Shaping a minibinder for peptide deformylase

A metal-binding histidine lies in the active site of peptide deformylase, the enzyme that removes the formyl group from newly made bacterial proteins. Our target is peptide deformylase 1 from Bacillales, and the binder is a helical minibinder of 63 residues.

The target sequence is: MAVKKVVTHPAEVLETPAETVTVFDKKLKKLLDDMYDTMLEMDGVGLAAPQIGILKRAAVVEIGDDRGRIDLVNPEILEKSGEQTGIEGCLSFPNVYGDVTRADYVKVRAFNRQGKPFILEARGFLARAVQHEMDHLDGVLFTSKISKYYTEDELADMEG

The starting binder is: SMSLVEILVRAFERIFKRRGGEISDAQLRAAKFSPGDSISQLSPEEKKEFKKELKEILKEERQ

Folding the sequences together gives this model.
């Protein structure tokens, strides 16, 4: 298990749609574990494989609730509803924060590291994190969805 | 030099240290990804302290 270097913008890999995972083997399991270790080292709640230079549809999310670590292989949104607007940052953009509107609820089908399908229903903060990571897998940067950028002074005056 | 993200995380750490406790890893990670949610959960007095700490850290970084 190893901490990998997080790719920072600008980089072509961050804007390139990732490829579907077709082989569920020890290399995939190592990739997911390396991504998780990298996410923890960088104090993130999620990481997508393109953020370490790997163009595969794999992400890890852990927000610290009772669901723990979630591995999302080949995730797809089946349903989404509601709306939430809030500030987001990203490990690949260390000096950017902005308001992003996301669905408040998502129903996601994904595969675990063994290739078994599962359904994730997420709301609020988890839904935000999952949608953020899934955008990375499509080569979509959260900056393309920012409605308002925050300066250092605006962050200092933030109410929440 | 500290990134904007690290400056925010450090401000949260200072607030929780004053409570005599530790910020959990989950709280730090949440604040780093979406600081607005973490700030909104602070009491009015804690928000005042957070603004003060953030401004102090920013001053230290600009020296």
């Amino acid at each position: 298990m190893a901490v990998k270097k997080v790719v920072t913008h600008p980089a072509e890999v961050l804007e390139t749609p990732a490829e579907t995972v077709t082989v569920f083997d020890k290399k995939l399991k190592k990739l997911l574990d390396d991504m998780y270790d990298t996410m923890l080292e960088m104090d993130g709640v999620g990481l997508a494989a393109p953020q370490i230079g790997i163009l595969k549809r794999a992400a890890v999310v852990e927000i610290g609730d009772d669901r723990g670590r979630i591995d999302l292989v080949n995730p797809e949104i089946l349903e989404k509803s509601g709306e939430q607007t809030g500030i987001e940052g990203c490990l690949s953009f260390p000096n950017v924060y902005g308001d992003v509107t996301r669905a408040d609820y998502v129903k996601v089908r994904a595969f675990n590291r063994q290739g078994k399908p599962f359904i994730l229903e997420a709301r609020g903060f988890l839904a935000r994190a999952v949608q953020h990571e899934m955008d990375h897998l499509d080569g979509v940067l959260f900056t393309s969805k920012i409605s308002k950028y925050y300066t250092e002074d605006e962050l200092a005056d933030m109410e929440g | 030099s500290m990134s904007l993200v690290e400056i925010l995380v450090r401000a949260f750490e200072r607030i929780f240290k004053r409570r005599g406790g530790e910020i959990s890893d989950a709280q730090l990670r949440a604040a780093k990804f979406s600081p607005g949610d973490s700030i909104s959960q602070l009491s009015p007095e804690e928000k005042k302290e957070f603004k003060k700490e953030l401004k102090e850290i920013l001053k230290e970084e600009r020296q």

Every structure and outcome here is a computed prediction about the interface, and none has been measured. Each variant edits the binder and is compared with the parent sequence, meaning the best design up to that point.

Are p.Ala30Met and p.Lys47Arg together likely to hurt the interaction? No, they are predicted to help. In the binder's second helix, Met30 rests on target Phe125 as alanine does, and its longer, nonpolar side chain may cover that ring better. Arg47, in the fourth helix, only grazes target Glu159, like the lysine it replaces. Nearby, binder Lys32 gains a salt bridge to target Asp43, while hydrogen bonds to the target backbone at Gly44 and Ile87 disappear. Neither edit can take sole credit, and both enter the parent sequence.

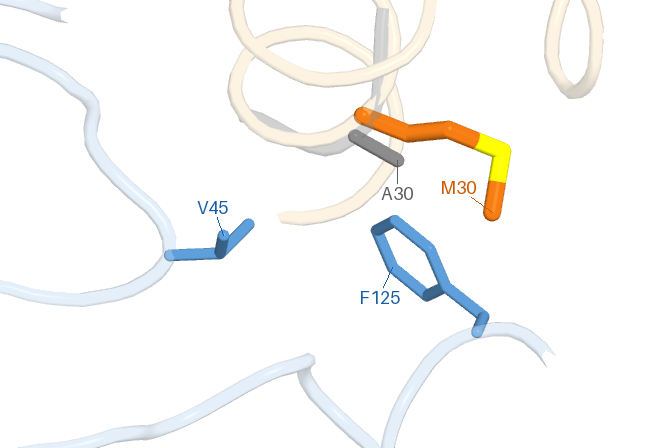
The p.Ala30Met edit beside target Val45 and Phe125, with the old side chain gray, the new one orange and target residues blue. Throughout, dashed lines are the polar contacts of just the one model drawn; a bond that most other predictions lack is treated as absent in the text.

Is combining p.Lys32Glu and p.Lys51Ile likely to harm binding? Yes, it is predicted to be very harmful, and the binder can no longer be placed reliably. In the parent, Lys32 pairs with target Asp43 and hydrogen-bonds to the backbone of target Met42, while Lys51, in the fourth helix, lies against target Asp157. Putting a negative charge beside one aspartate and a greasy group beside another could both be costly.

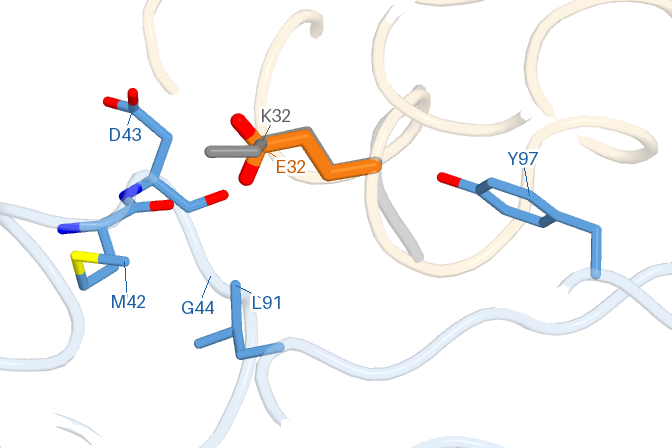
The p.Lys32Glu edit laid onto the parent's pose, near target Met42, Asp43 and Tyr97.

How does p.Phe33Leu affect the bound state? It is predicted to destabilise it severely, leaving no dependable pose. Binder Phe33, in the second helix, sits in a pocket made of target Val45, Glu88, Phe125, Arg128, Ala129 and the metal-binding His132, and its backbone hydrogen-bonds to target Gly89. Leucine is also hydrophobic, but probably cannot fill the space as the flat ring does.

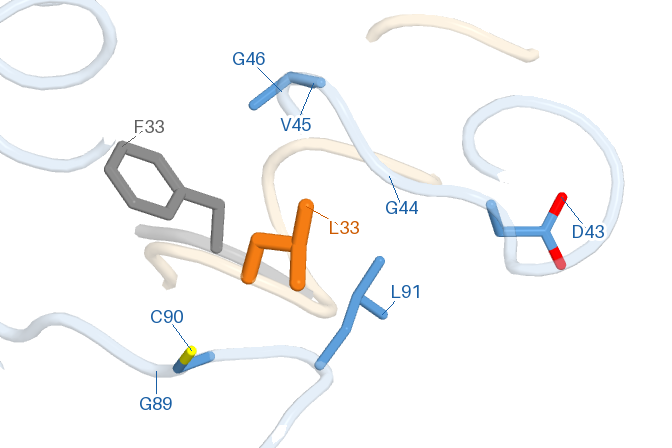
The p.Phe33Leu edit with target Val45, Gly89 and Leu91.

Would p.Lys32Met with p.Phe33Trp hurt the interaction? Yes, the predicted damage is large, and the binder's position becomes uncertain. Methionine gives up the charge that faces target Asp43, and tryptophan may be too bulky for the pocket between target Val45 and His132. Their separate contributions are unknown.

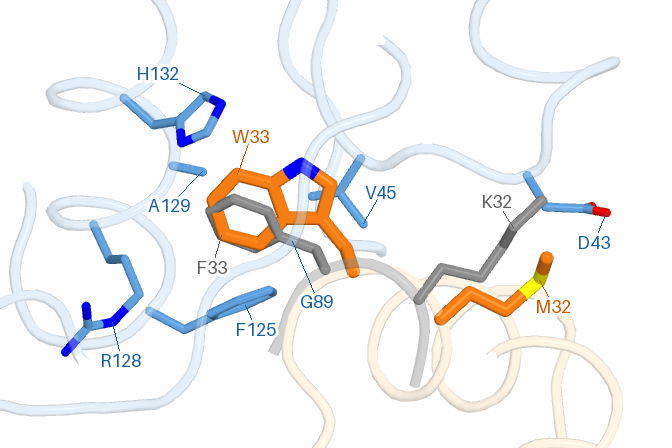
The p.Lys32Met and p.Phe33Trp edits with target Asp43, Val45, Phe125 and His132.

Is p.Leu4Tyr likely to be harmful to binding? Yes, it is expected to be very harmful, with no convincing complex emerging. At the start of the first helix, binder Leu4 nestles among target Asn95, Tyr97, Glu152 and Leu155, with a backbone hydrogen bond to Asn95. A long, rigid ring with a polar tip may not fit this niche.

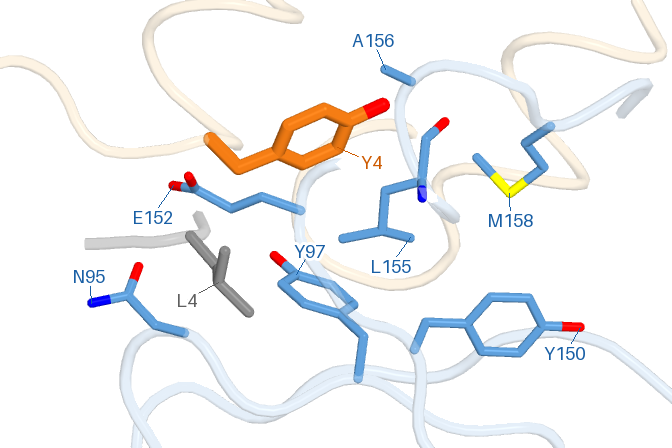
The p.Leu4Tyr edit among target Asn95, Tyr97, Glu152 and Leu155.

What do p.Arg29Asn and p.Ile39His do to the bound state? They are predicted to destabilise it greatly, and the placement is unreliable. Arg29, in the binder's second helix, lies along target Asp43 and Gly44 and forms a salt bridge with Glu62. Ile39, in the third helix, rests on the target's tail, from Met158 to Gly160. The variant sacrifices a charge pair and a nonpolar side chain at once, so either could be responsible.

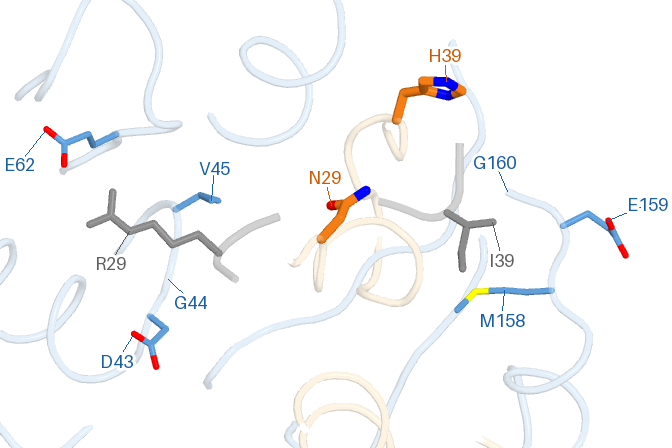
The p.Arg29Asn and p.Ile39His edits laid onto the parent's pose, near target Asp43, Glu62, Met158 and Glu159.

Is p.Arg47Pro likely to hurt the interaction? Yes, badly in the prediction, which no longer settles on a pose. Binder Arg47 only brushes target Glu159, so lost contact explains little. Proline lacks a backbone amide hydrogen and more likely distorts the fourth helix, which carries several interface residues.

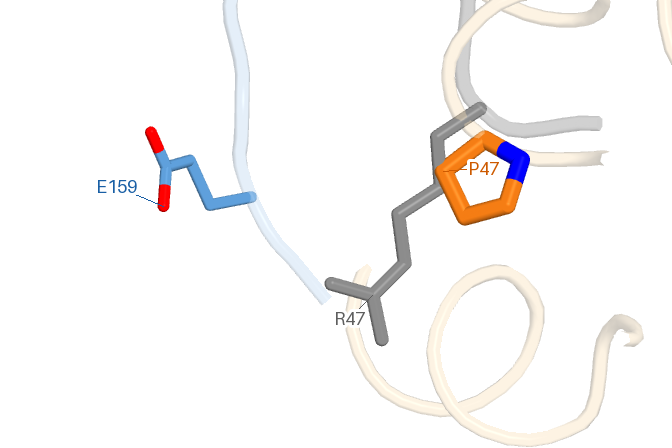
The p.Arg47Pro edit near target Glu159.

Should we expect p.Leu54Phe to harm binding? No, it is predicted to be strongly beneficial. This fourth-helix position touches target Leu155 and Ala156 both before and after, so the larger ring may simply cover the same nonpolar patch more fully. Salt bridges also shift: binder Lys51 takes over from Lys55 at target Asp157, and binder Arg62 lets go of target Asp153. Phe54 joins the parent sequence.

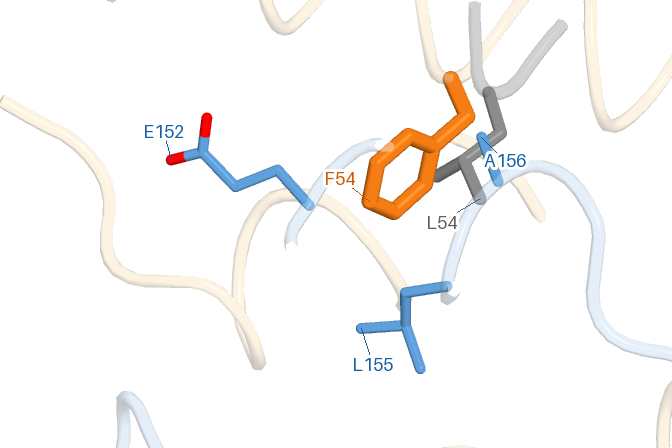
The p.Leu54Phe edit beside target Glu152, Leu155 and Ala156.

How would you characterise the impact of p.Phe12Gln? The modelled bound state is heavily destabilised, and its geometry is in doubt. Phe12, in the binder's first helix, makes only glancing contact with target Met158, which hardly accounts for this. The ring may help hold the binder's own helices together in a way polar glutamine cannot.

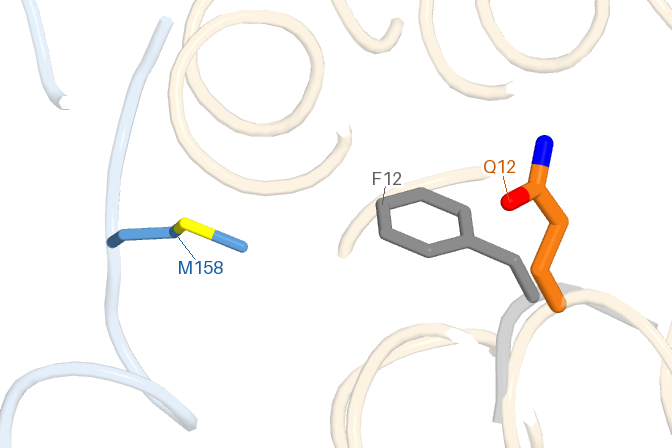
The p.Phe12Gln edit laid onto the parent's pose, near target Met158.

Does p.Arg29Leu hurt the interaction? Yes, the predicted loss is large, with no trustworthy placement. Leucine could offer some packing against target Asp43 and Gly44, but it cannot replace arginine's salt bridge to target Glu62. This acidic edge of the site appears to need more than a hydrocarbon chain.

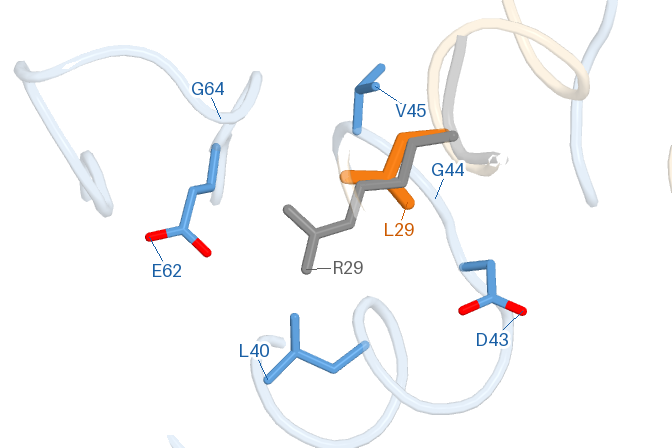
The p.Arg29Leu edit with target Asp43, Gly44 and Glu62.

Is p.Lys32Ala likely to be harmful to binding? No, it is predicted to be roughly neutral. Alanine loses the salt bridge to target Asp43 and the hydrogen bond to target Met42, but still touches Asp43 and keeps the backbone hydrogen bond to target Tyr97. Binder Arg29 regains its hydrogen bond to target Gly44, perhaps compensating. Lysine's charge seems dispensable, although with no gain the parent keeps it.

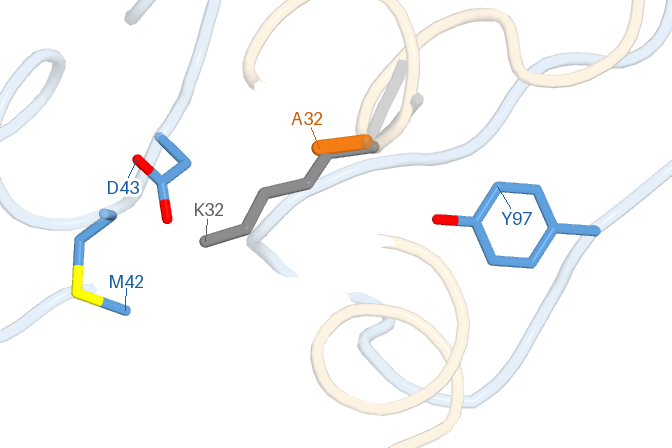
The p.Lys32Ala edit beside target Met42, Asp43 and Tyr97.

What is the impact of p.Leu4Ala with p.Phe33Met? The bound state is predicted to be far less stable, and no reliable arrangement appears. Alanine would leave much of the niche by target Tyr97 and Leu155 empty, while methionine puts a flexible chain in place of the ring near target His132. Either change could loosen the fit.

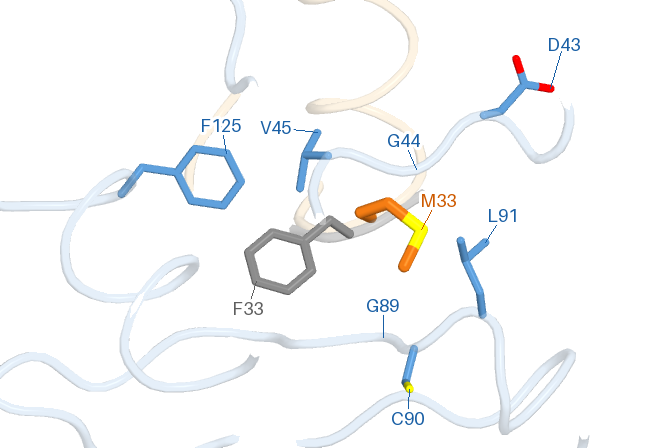
The p.Phe33Met edit with target Val45, Gly89, Leu91 and Phe125.

Is p.Lys32Arg likely to hurt the interaction? Yes, it is predicted to weaken it. Arginine keeps the hydrogen bonds to target Met42 and Tyr97 and adds packing against Met42 and Leu91, but the salt bridge to target Asp43 goes. Alanine loses that bridge with no net penalty, so the contacts alone do not explain the decline. The bulkier side chain may sit less comfortably here.

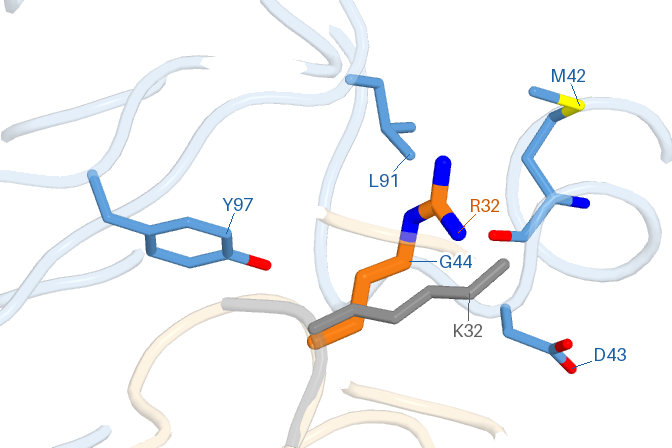
The p.Lys32Arg edit beside target Met42, Asp43, Leu91 and Tyr97.

Would p.Leu8Phe be harmful to binding? Yes, it is predicted to be very harmful. This first-helix position stays against target Tyr97 but trades target Leu155 for Met158, and binder Phe50 loses its own contact with Met158. New hydrogen bonds to target Pro94 and Tyr97 do not make up the difference. The ring may be crowding a region that leucine already fills well.

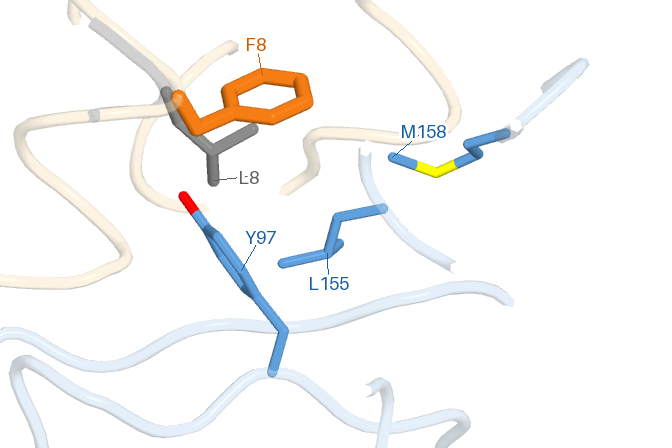
The p.Leu8Phe edit among target Tyr97, Leu155 and Met158.

How do p.Ser3His and p.Leu28His affect the bound state? They are predicted to destabilise it sharply, leaving the pose unresolved. Binder Ser3, just before the first helix, touches target Pro94, and binder Leu28, in the second helix, touches target Asp43. A polar ring might fit poorly at either spot, but these modest contacts do not reveal which matters.

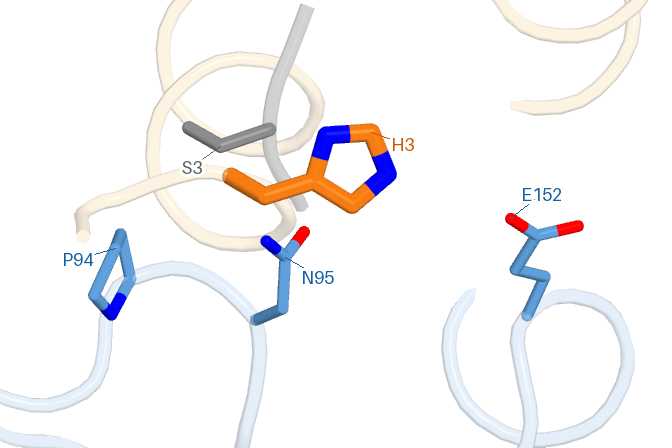
The p.Ser3His edit laid onto the parent's pose, near target Pro94, Asn95 and Glu152.

Does p.Arg29Asn on its own hurt the interaction? Yes, severely in the prediction, and the binder has no credible placement. This edit therefore needs no help from p.Ile39His to do damage. Asparagine is polar but short and uncharged. Together with the leucine result, it suggests that arginine's reach and charge towards target Glu62 are what count.

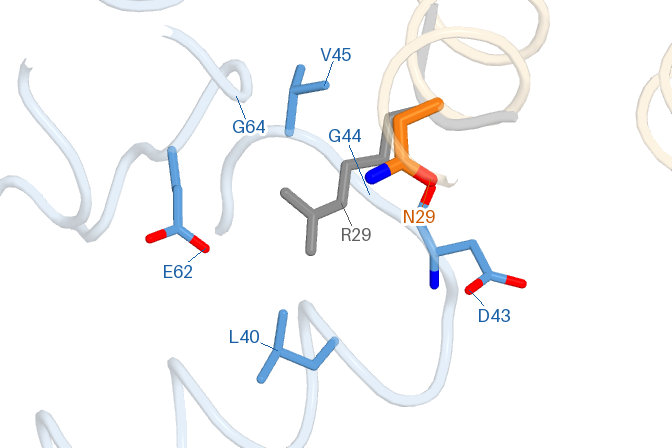
The p.Arg29Asn edit with target Asp43, Gly44 and Glu62.

Are p.Phe12Tyr and p.Phe33His likely to harm binding? Yes, they are expected to be very harmful, and the modelled complex is unreliable. Both keep an aromatic ring while adding polarity, one at the fringe near target Met158 and the other in the pocket lined by target Val45 and Phe125. That pocket may disfavour a smaller, polar ring, though the edits cannot be separated.

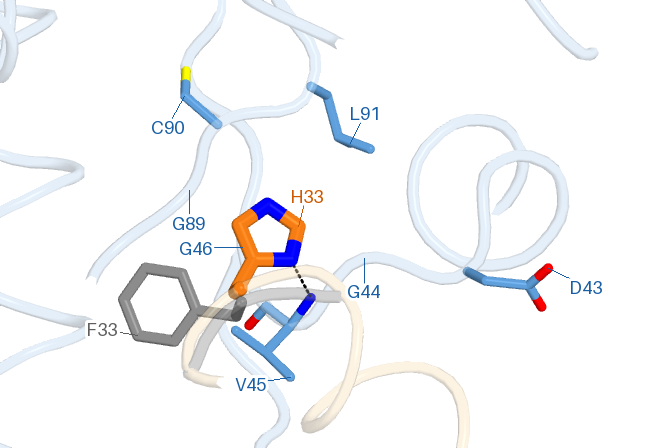
The p.Phe33His edit with target Val45, Gly89 and Leu91.

How would you characterise the impact of p.Val5Gly? The bound state is predicted to be stabilised. Near the start of the first helix, glycine gives up valine's packing on target Pro94 but keeps the backbone hydrogen bond to it. Elsewhere, binder Arg29 gains contact with target Leu40, binder Asp25 is no longer close to the like-charged target Asp43, and binder Lys32 loses its salt bridge. Removing the branched side chain may let the backbone settle more easily, although the contacts give no firm explanation. Gly5 is carried forward.

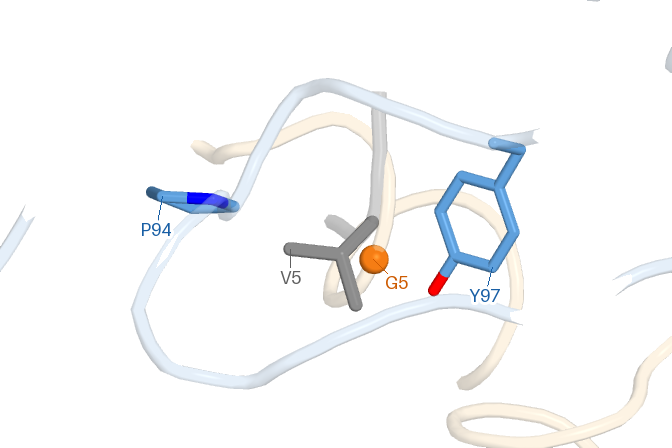
The p.Val5Gly edit beside target Pro94 and Tyr97.

The best design overall combines p.Val5Gly, p.Ala30Met, p.Lys47Arg and p.Leu54Phe. It is predicted to bind far better than the starting binder, and its interface is modelled with confidence.

Its sequence is: SMSLGEILVRAFERIFKRRGGEISDAQLRMAKFSPGDSISQLSPEERKEFKKEFKEILKEERQ

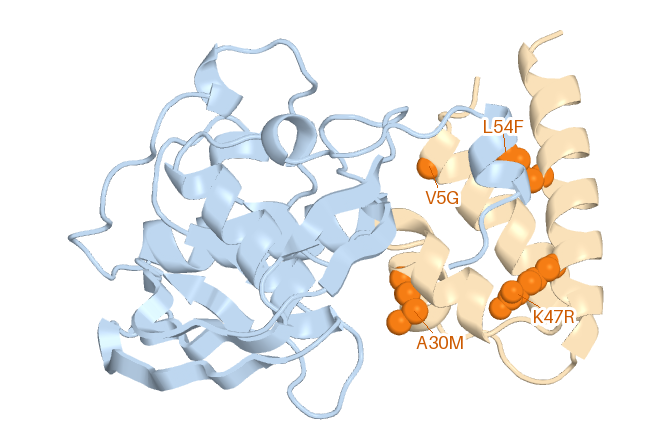
The final complex, with the target pale blue, the binder pale orange and the side chains that differ from the start as orange spheres.

The predictions favour a binder with phenylalanine at position 33, filling the pocket by target Val45, Phe125 and His132, and a long, positive arginine at 29, reaching target Glu62. They favour leucines at binder positions 4 and 8 against target Tyr97, and a broad hydrophobic ring at 54 over target Leu155 and Ala156. Binder position 5 does well with just its backbone meeting target Pro94, and position 32 accepts lysine or alanine better than arginine. Methionine at 30 and arginine at 47 are supported only as a pair.

The same predictions argue against larger rings at binder positions 4 and 8, shorter neutral side chains at 29 and swapping the ring at 33 for leucine. They also warn against glutamine at 12 and proline at 47, where residues that scarcely reach the target may still hold the binder in shape.